# Side-chain changes in a nanobody against an HPr domain

The target was an HPr domain-containing protein from *Anaerovibrio*: MQELNLKVLNKPGLHARPAKELVKFNKGIESDVVIKFNGKSANIKSMMAVMALGAKQDAEVTVTIEGPDEADVAKAVTEMFANGFGFPDEL

The starting binder was a nanobody (VHH): QLQLVESGGGLVQAGGSMRLSCAASGSITDYVMGWHRQAPGKQRELVAAIFDGVTDYDDSVKGRFTISRDNTKNTVYLQMNSLKVEDTAVYYCARSDGYDDVKWDYWGQGTQVTVSS

Folding the sequences together gives this model.
């Protein structure tokens, strides 16, 4: 199991665009990825759950990753948060 | 002011199918669209959502309901199959404009779905 502490950089937070990218990313992996914030948890397979976290810009979230590809997934998730999920206009 | 108008509700027997439509007076393309329902004496609950080709469903309807949209008609659909008595509710279409919360900014007036045994 990998556990990451990551910061939400996107000005609108973990809104629909990052949430959709996480759902798409989940389809290509075998590990379970869960984002935790303020006592809430969201599996990244659910766009609605990710958005419902209420994680705004600068929120610090915990991401847990468990599965056969968890090391590679941890690296990819770190990069996704760092590059604003591919939305540089939101940084 | 955006208007959302639901249609397609009515009476249906358990096991049947029904398709709801939600006509928007403006663009839905760059927004999260959702279907909610409220059964008598219960809280309104989100049933399905769609954004940019990605869909999500409440566990109670997975495999039975399908949300879709036609951006050229500004219309959202809910195809409901294998209907159960517990699906009886008023169904509402909604649009979220918010970035950082699931906040539903516009609501339709609802359409009644009644599933009889």
């Amino acid at each position: 199991m990998q556990e990451l502490n990551l910061k939400v950089l996107n000005k609108p937070g973990l809104h629909a665009r990052p949430a959709k990218e996480l759902v798409k990313f989940n389809k290509g992996i075998e590990s379970d990825v869960v984002i935790k914030f303020n006592g809430k948890s969201a599996n990244i397979k659910s766009m609605m759950a990710v958005m419902a976290l209420g994680a705004k810009q600068d929120a610090e979230v915990t991401v847990t990753i468990e599965g056969p590809d968890e090391a590679d997934v941890a690296k990819a998730v770190t990069e996704m948060f760092a590059n604003g999920f591919g939305f540089p206009d939101e940084l | 002011q955006l208007q959302l108008v639901e249609s397609g509700g009515g009476l249906v027997q358990a096991g049947g199918s029904m398709r709801l439509s939600c006509a928007a007076s403006g663009s839905i393309t760059d927004y999260v669209m959702g279907w909610h329902r409220q059964a008598p004496g219960k809280q309104r609950e989100l049933v399905a959502a769609i954004f940019d080709g990605v869909t999500d469903y409440d566990d109670s309807v997975k495999g039975r309901f399908t949300i879709s949209r036609d951006n050229t008609k500004n219309t959202v659909y809910l195809q409901m199959n294998s209907l159960k008595v517990e699906d009886t509710a008023v169904y509402y279409c909604a649009r979220s404009d918010g970035y950082d919360d699931v906040k539903w900014d516009y609501w339709g007036q609802g359409t009644q779905v009644t599933v009889s045994s």

The site comprised two helical stretches of the target, A16 to K24 and M47 to A52, and their neighboring loops. The first offered several basic side chains, and the second was rich in methionine.

Residues are numbered sequentially along each chain, not by an antibody scheme. All structures and binding outcomes were computed rather than measured. Each trial changed the best binder so far, called the reference, and only improvements were carried forward.

## Trial 1: V32R

V32, in CDR1, lay against target A16 and M51. Of the reference and the V32R variant, the better predicted binder was the reference, by far. The variant could not be placed reliably, perhaps because a long, charged arginine suited this nonpolar spot poorly.

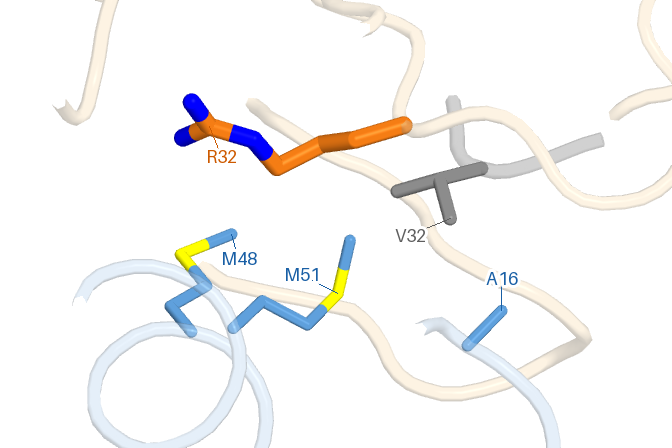
V32R is shown with the old side chain gray, the new one orange, and target A16, M48 and M51 blue. Each close-up shows one of several predicted models, with close polar atoms joined by dashes; the text follows the consensus of the predictions, so the two can differ.

## Trial 2: F51G + D56S

In CDR2, F51 contacted target A16, R17, K20 and M47, while D56 hydrogen-bonded to target S46 and the M48 backbone. With F51G + D56S, the predicted outcome was a steep decline in binding. No dependable pose emerged. Losing the ring, the carboxylate or both could have been responsible.

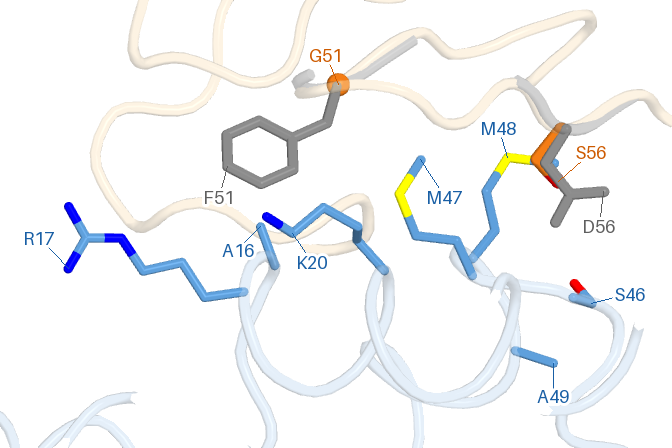
F51G + D56S is overlaid on the reference pose near target A16, R17, K20 and S46 to A49.

## Trial 3: V54Y

V54, in CDR2, rested against target K20, V23, K24 and M47. V54Y was evaluated, and the prediction was strongly unfavorable. The variant's placement was uncertain, but tyrosine may have been too bulky to sit as valine had.

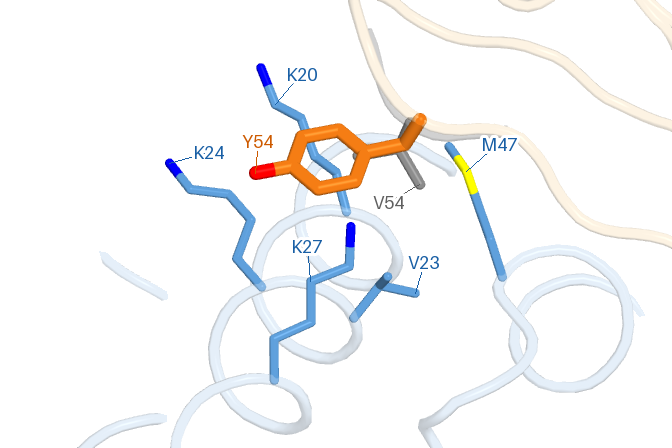
V54Y is shown with target K20, V23, K24, K27 and M47.

## Trial 4: Y57H

Y57, in CDR2, only grazed target M48. The Y57H mutant was predicted to bind about as well as the reference and was not retained. Histidine made the same marginal contact, suggesting a peripheral position.

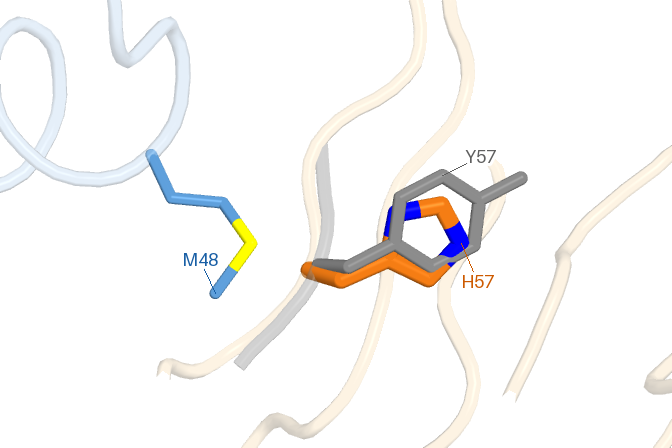
Y57H is shown beside target M48.

## Trial 5: D100Y + V102L

In CDR3, D100 scarcely reached target K56, and V102 touched target A52. The D100Y + V102L variant was expected to bind more tightly and became the reference. Y100 lay against target K56, while L102 met M48 and M51. Added nonpolar contact probably helped, although neither change was tested alone.

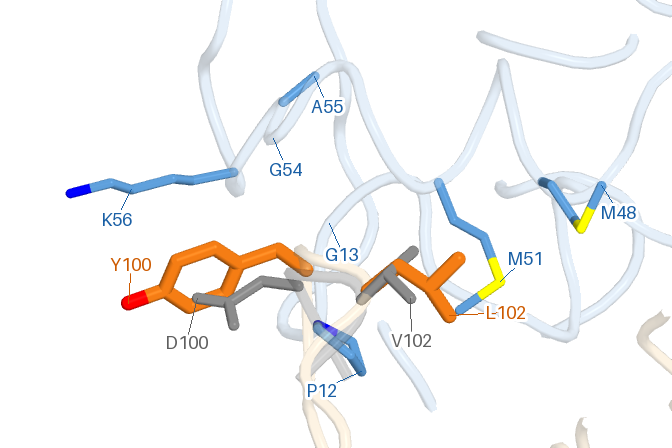
D100Y + V102L is shown with target residues including M48, M51 and K56.

## Trial 6: Y100D + L102D

Y100 contacted target K56, and L102 the methionines M48 and M51. Introducing Y100D + L102D gave much looser predicted binding, with no reliable pose. Removing the ring and bringing a carboxylate to a nonpolar patch were both plausible costs.

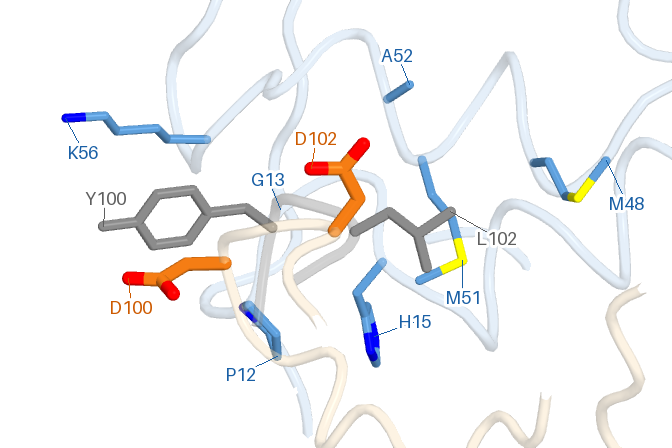
Y100D + L102D is overlaid on the reference pose near target M48, M51 and K56.

## Trial 7: D56Y + Y99G

D56 hydrogen-bonded to target S46 and the backbone of M47 and M48, while Y99, in CDR3, touched target P12. Between the reference and D56Y + Y99G, the prediction favored the reference.

Y56 still touched target M48 but made none of those bonds, and G99 only brushed target H15 and M51. Binder G98 gained a backbone hydrogen bond to target A16, while binder V32 lost target M51. The missing bonds at position 56 may have outweighed any gain.

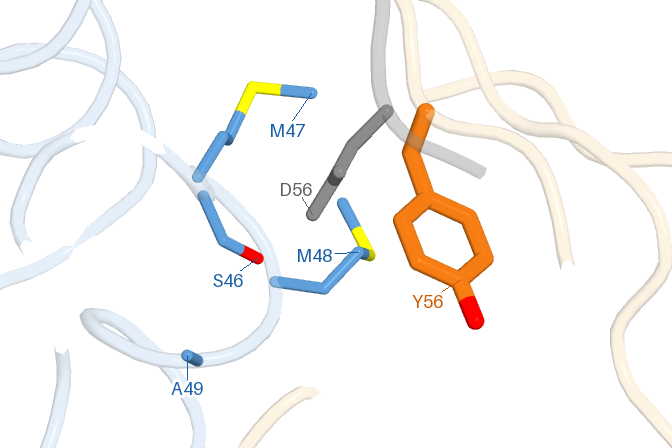
D56Y is shown with target S46, M47, M48 and A49.

## Trial 8: V54E

In this reference, V54 contacted target K20, V23 and M47. The computed outcome of V54E was a decline in binding. Glutamate kept target K20 and formed a salt bridge with K27, but lost V23 and M47. The charge pair apparently did not repay the lost hydrophobic contact.

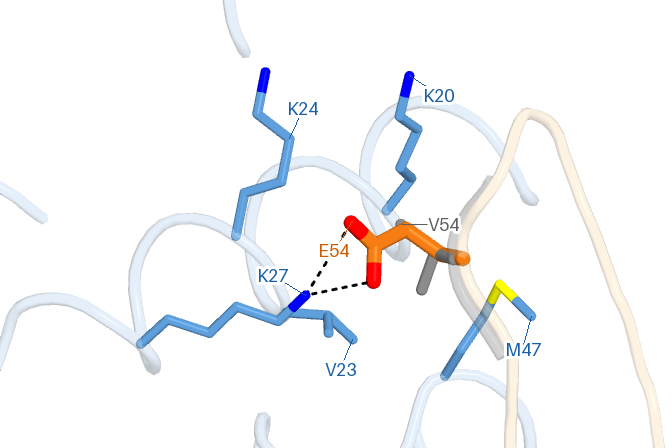
V54E is shown with target K20, V23, K24, K27 and M47.

## Trial 9: F51W + V54Q

F51 and V54 shared target K20 and M47, with F51 also reaching A16 and R17, and V54 reaching V23. For F51W + V54Q, the prediction was strongly unfavorable. No trustworthy pose was available to show whether the larger ring or the polar amide fitted poorly.

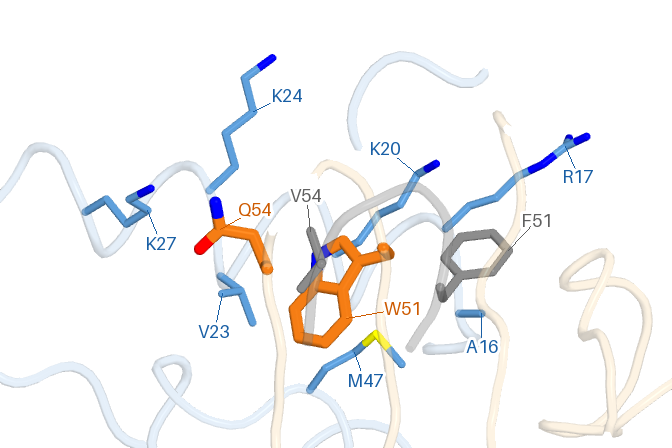
F51W + V54Q is shown with target residues including A16, R17, K20, V23 and M47.

## Trial 10: D52F

D52, in CDR2, formed a salt bridge with target K20. The D52F mutant was predicted to bind less well than the reference. Phenylalanine still lay against the lysine, which suggested that contact alone could not replace the complementary charge.

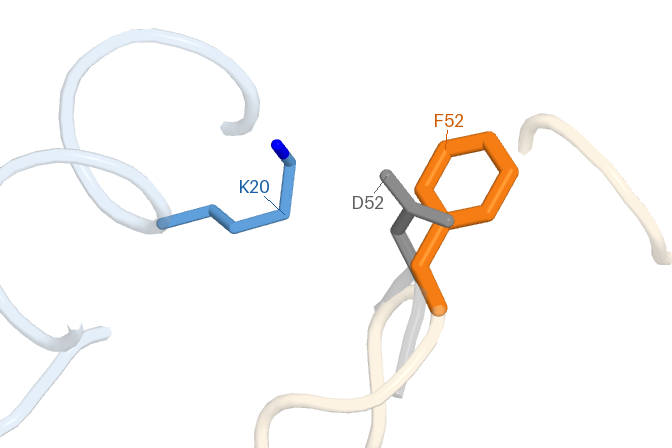
D52F is shown beside target K20.

## Trial 11: Y99G

Y99 rested on target P12. The Y99G variant was expected to bind more tightly and became the reference. Glycine only skimmed target H15 and M51, so its contacts did not explain the gain; removing the ring may have let CDR3 settle better. Because Y99G helped alone, the decline in trial 7 pointed to D56Y.

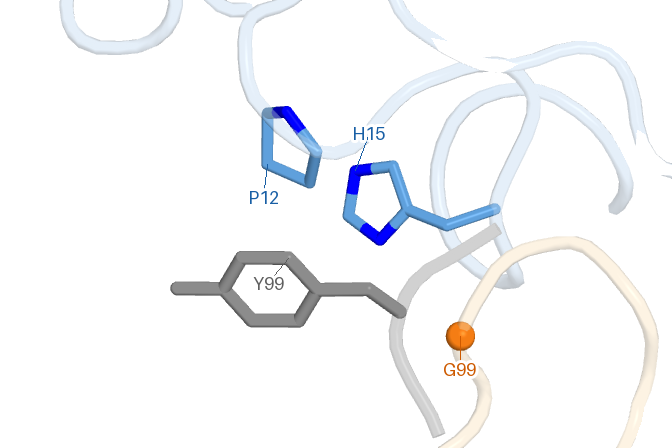
Y99G is shown with target P12 and H15.

## Trial 12: I50K

I50, in CDR2, made only glancing contact with target M47. Introducing I50K left predicted binding about steady, and the reference stood. Lysine hardly touched M47 either, so its charge probably stayed outside the interface.

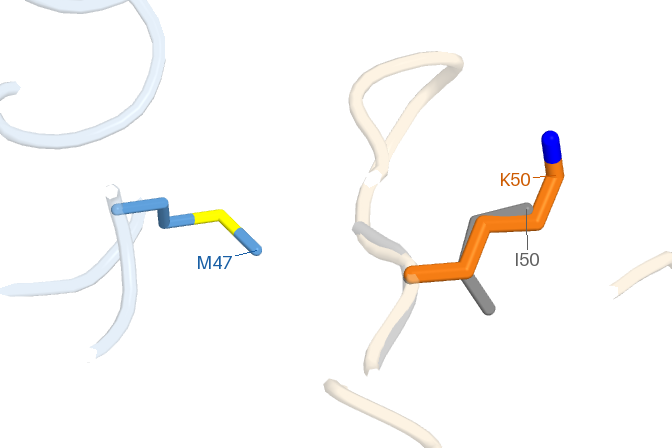
I50K is shown beside target M47.

## Trial 13: G99S + L102V

G99 brushed target H15 and M51, and L102 lay against target M48 and M51. Of the reference and G99S + L102V, the better predicted binder was the variant, which became the reference. Both positions kept the same partners, leaving the gain unexplained by their contacts. Serine might have restrained the loop, or valine might have fitted more compactly.

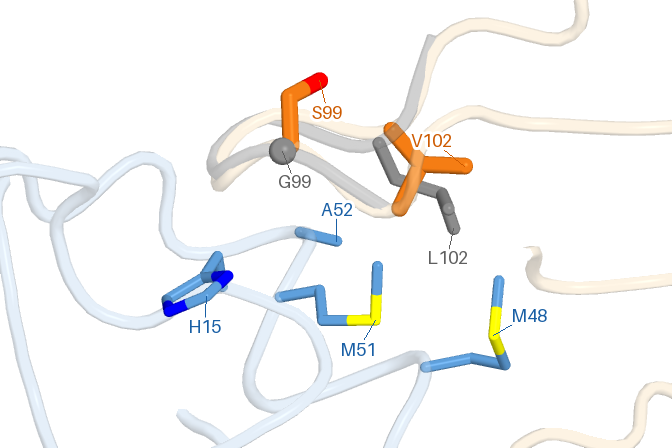
G99S + L102V is shown with target H15, M48, M51 and A52.

## Trial 14: D52R + V102I

D52 paired with target K20, and V102 contacted target M48 and M51. With D52R + V102I, the predicted outcome was a large decline. R52 still touched K20, but lost the salt bridge and brought positive charge near target R17. I102 kept both methionines and added target A52. Charge reversal seemed the likelier cause, although it was not isolated.

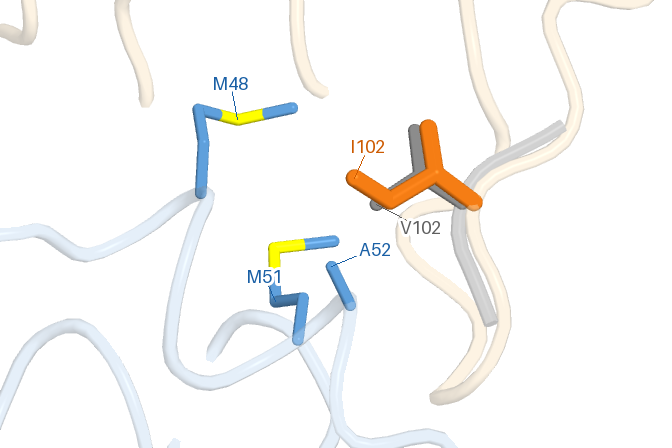
V102I is shown with target M48, M51 and A52.

## Trial 15: F51L + Y100G

F51 touched target A16, R17, K20 and M47. Y100 by now lay against target G13, H15, G54, A55 and K56, with a hydrogen bond between its backbone and that of G54. F51L + Y100G was evaluated, and the prediction was strongly unfavorable.

L51 lost target R17, and G100 made only faint contacts. Binder V54 and D101 lost target M47 and G54, respectively, although the binder's G98 backbone gained a hydrogen bond to target H15. Removing both rings probably thinned the packing in two regions at once.

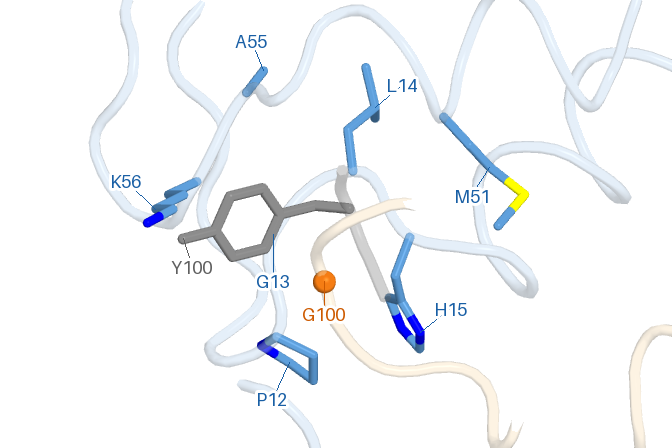
Y100G is shown with target P12 to H15, M51, A55 and K56.

## Trial 16: I50Y + G98F

I50 grazed target M47, while G98, in CDR3, shared a backbone hydrogen bond with target A16. The I50Y + G98F mutant was predicted to bind less well than the reference.

Y50 remained marginal, and F98 lost the bond, only brushing target H15 and R17. Binder Y100 also lost its bond to target G54, although binder V32 regained target M51. A bulky residue in place of glycine may have displaced the loop.

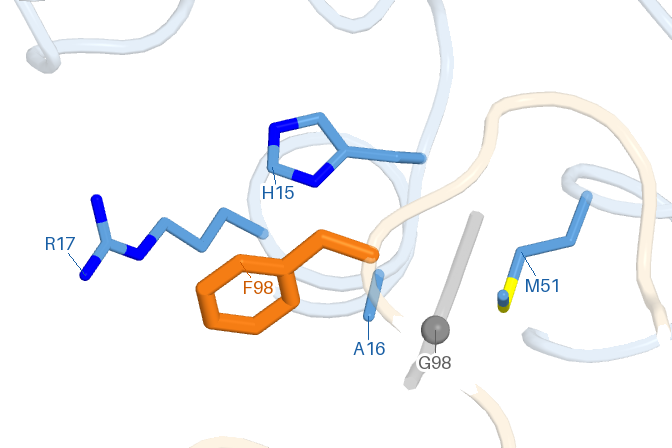
G98F is shown with target H15, A16, R17 and M51.

## Trial 17: D56E + Y100G

D56 hydrogen-bonded to target S46 and the M48 backbone, while Y100 spanned the target loops around H15 and G54. The D56E + Y100G variant was expected to bind more weakly.

E56 preserved the bonds and added one to the target M47 backbone, and binder V102 gained target A52. However, G100 scarcely touched the target, and binder D101 lost target G54. The missing tyrosine was therefore the more plausible cost.

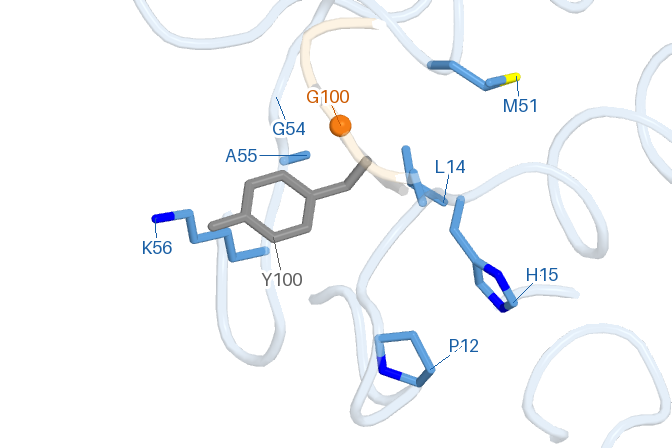
Y100G is shown with target residues including H15, M51, G54 and K56.

## Trial 18: V54Y + V102I

V54 contacted target K20, V23, K24 and M47, and V102 met target M48 and M51. Introducing V54Y + V102I gave looser predicted binding. Y54 exchanged target M47 for K27, while I102 kept the same partners. Together with trial 3, this suggested that tyrosine fitted position 54 poorly.

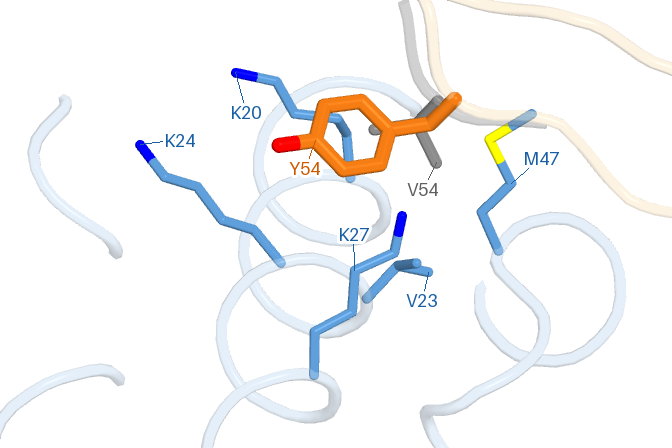
V54Y is shown with target K20, V23, K24, K27 and M47.

## Trial 19: D52S + Y100H

D52 formed its salt bridge with target K20, and Y100 contacted target G13, H15 and G54 to K56. Between the reference and D52S + Y100H, the prediction favored the reference by a wide margin.

S52 offered K20 a hydrogen bond in place of the charge pair. H100 only grazed target P12, and binder D101 lost target G54. Both changes could have contributed.

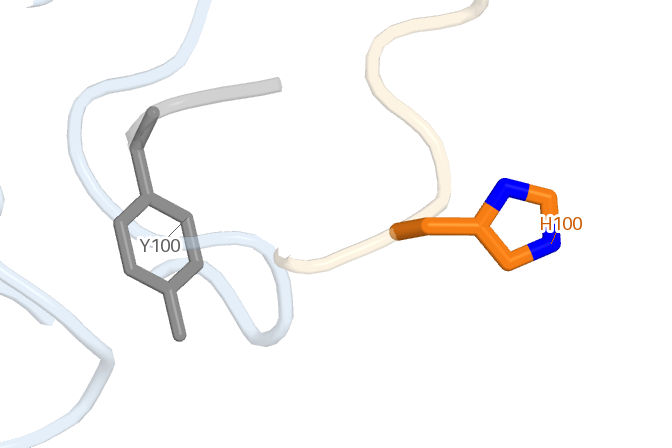
Y100H is shown with the reference binder overlaid on the variant's pose.

## The final design and what the target favored

The best design came from trial 13: QLQLVESGGGLVQAGGSMRLSCAASGSITDYVMGWHRQAPGKQRELVAAIFDGVTDYDDSVKGRFTISRDNTKNTVYLQMNSLKVEDTAVYYCARSDGSYDVKWDYWGQGTQVTVSS

It differed from the start by Y99S + D100Y, position 102 having returned to valine. It was predicted to bind far better than the start, with a confidently modelled interface.

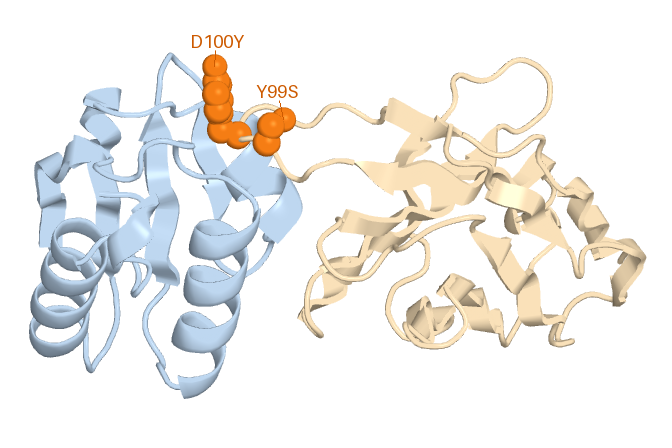
The final complex is shown with the target pale blue, the binder pale orange, and the side chains changed from the start as orange spheres.

In CDR2, the predictions favored phenylalanine at 51 and a compact, nonpolar valine at 54, both against target K20 and M47. They also favored aspartate at 52 to pair with target K20, and a hydrogen-bond acceptor such as aspartate at 56 for target S46 and the nearby backbone.

In CDR3, they favored glycine at 98, a small residue at 99, tyrosine at 100 across the target loops, and a modest hydrophobic side chain at 102 against target M48 and M51. Binder V32, L46, A49 and W104 completed the packing around M48, while single changes at the peripheral positions 50 and 57 made little difference.

The predictions disfavored arginine at 32, loss of the negative charge at 52, and tyrosine or glutamate at 54. On the less direct evidence of paired changes, they also argued against replacing the rings at 51 and 100, adding aromatic bulk at 56 or 98, and placing an acid at 102.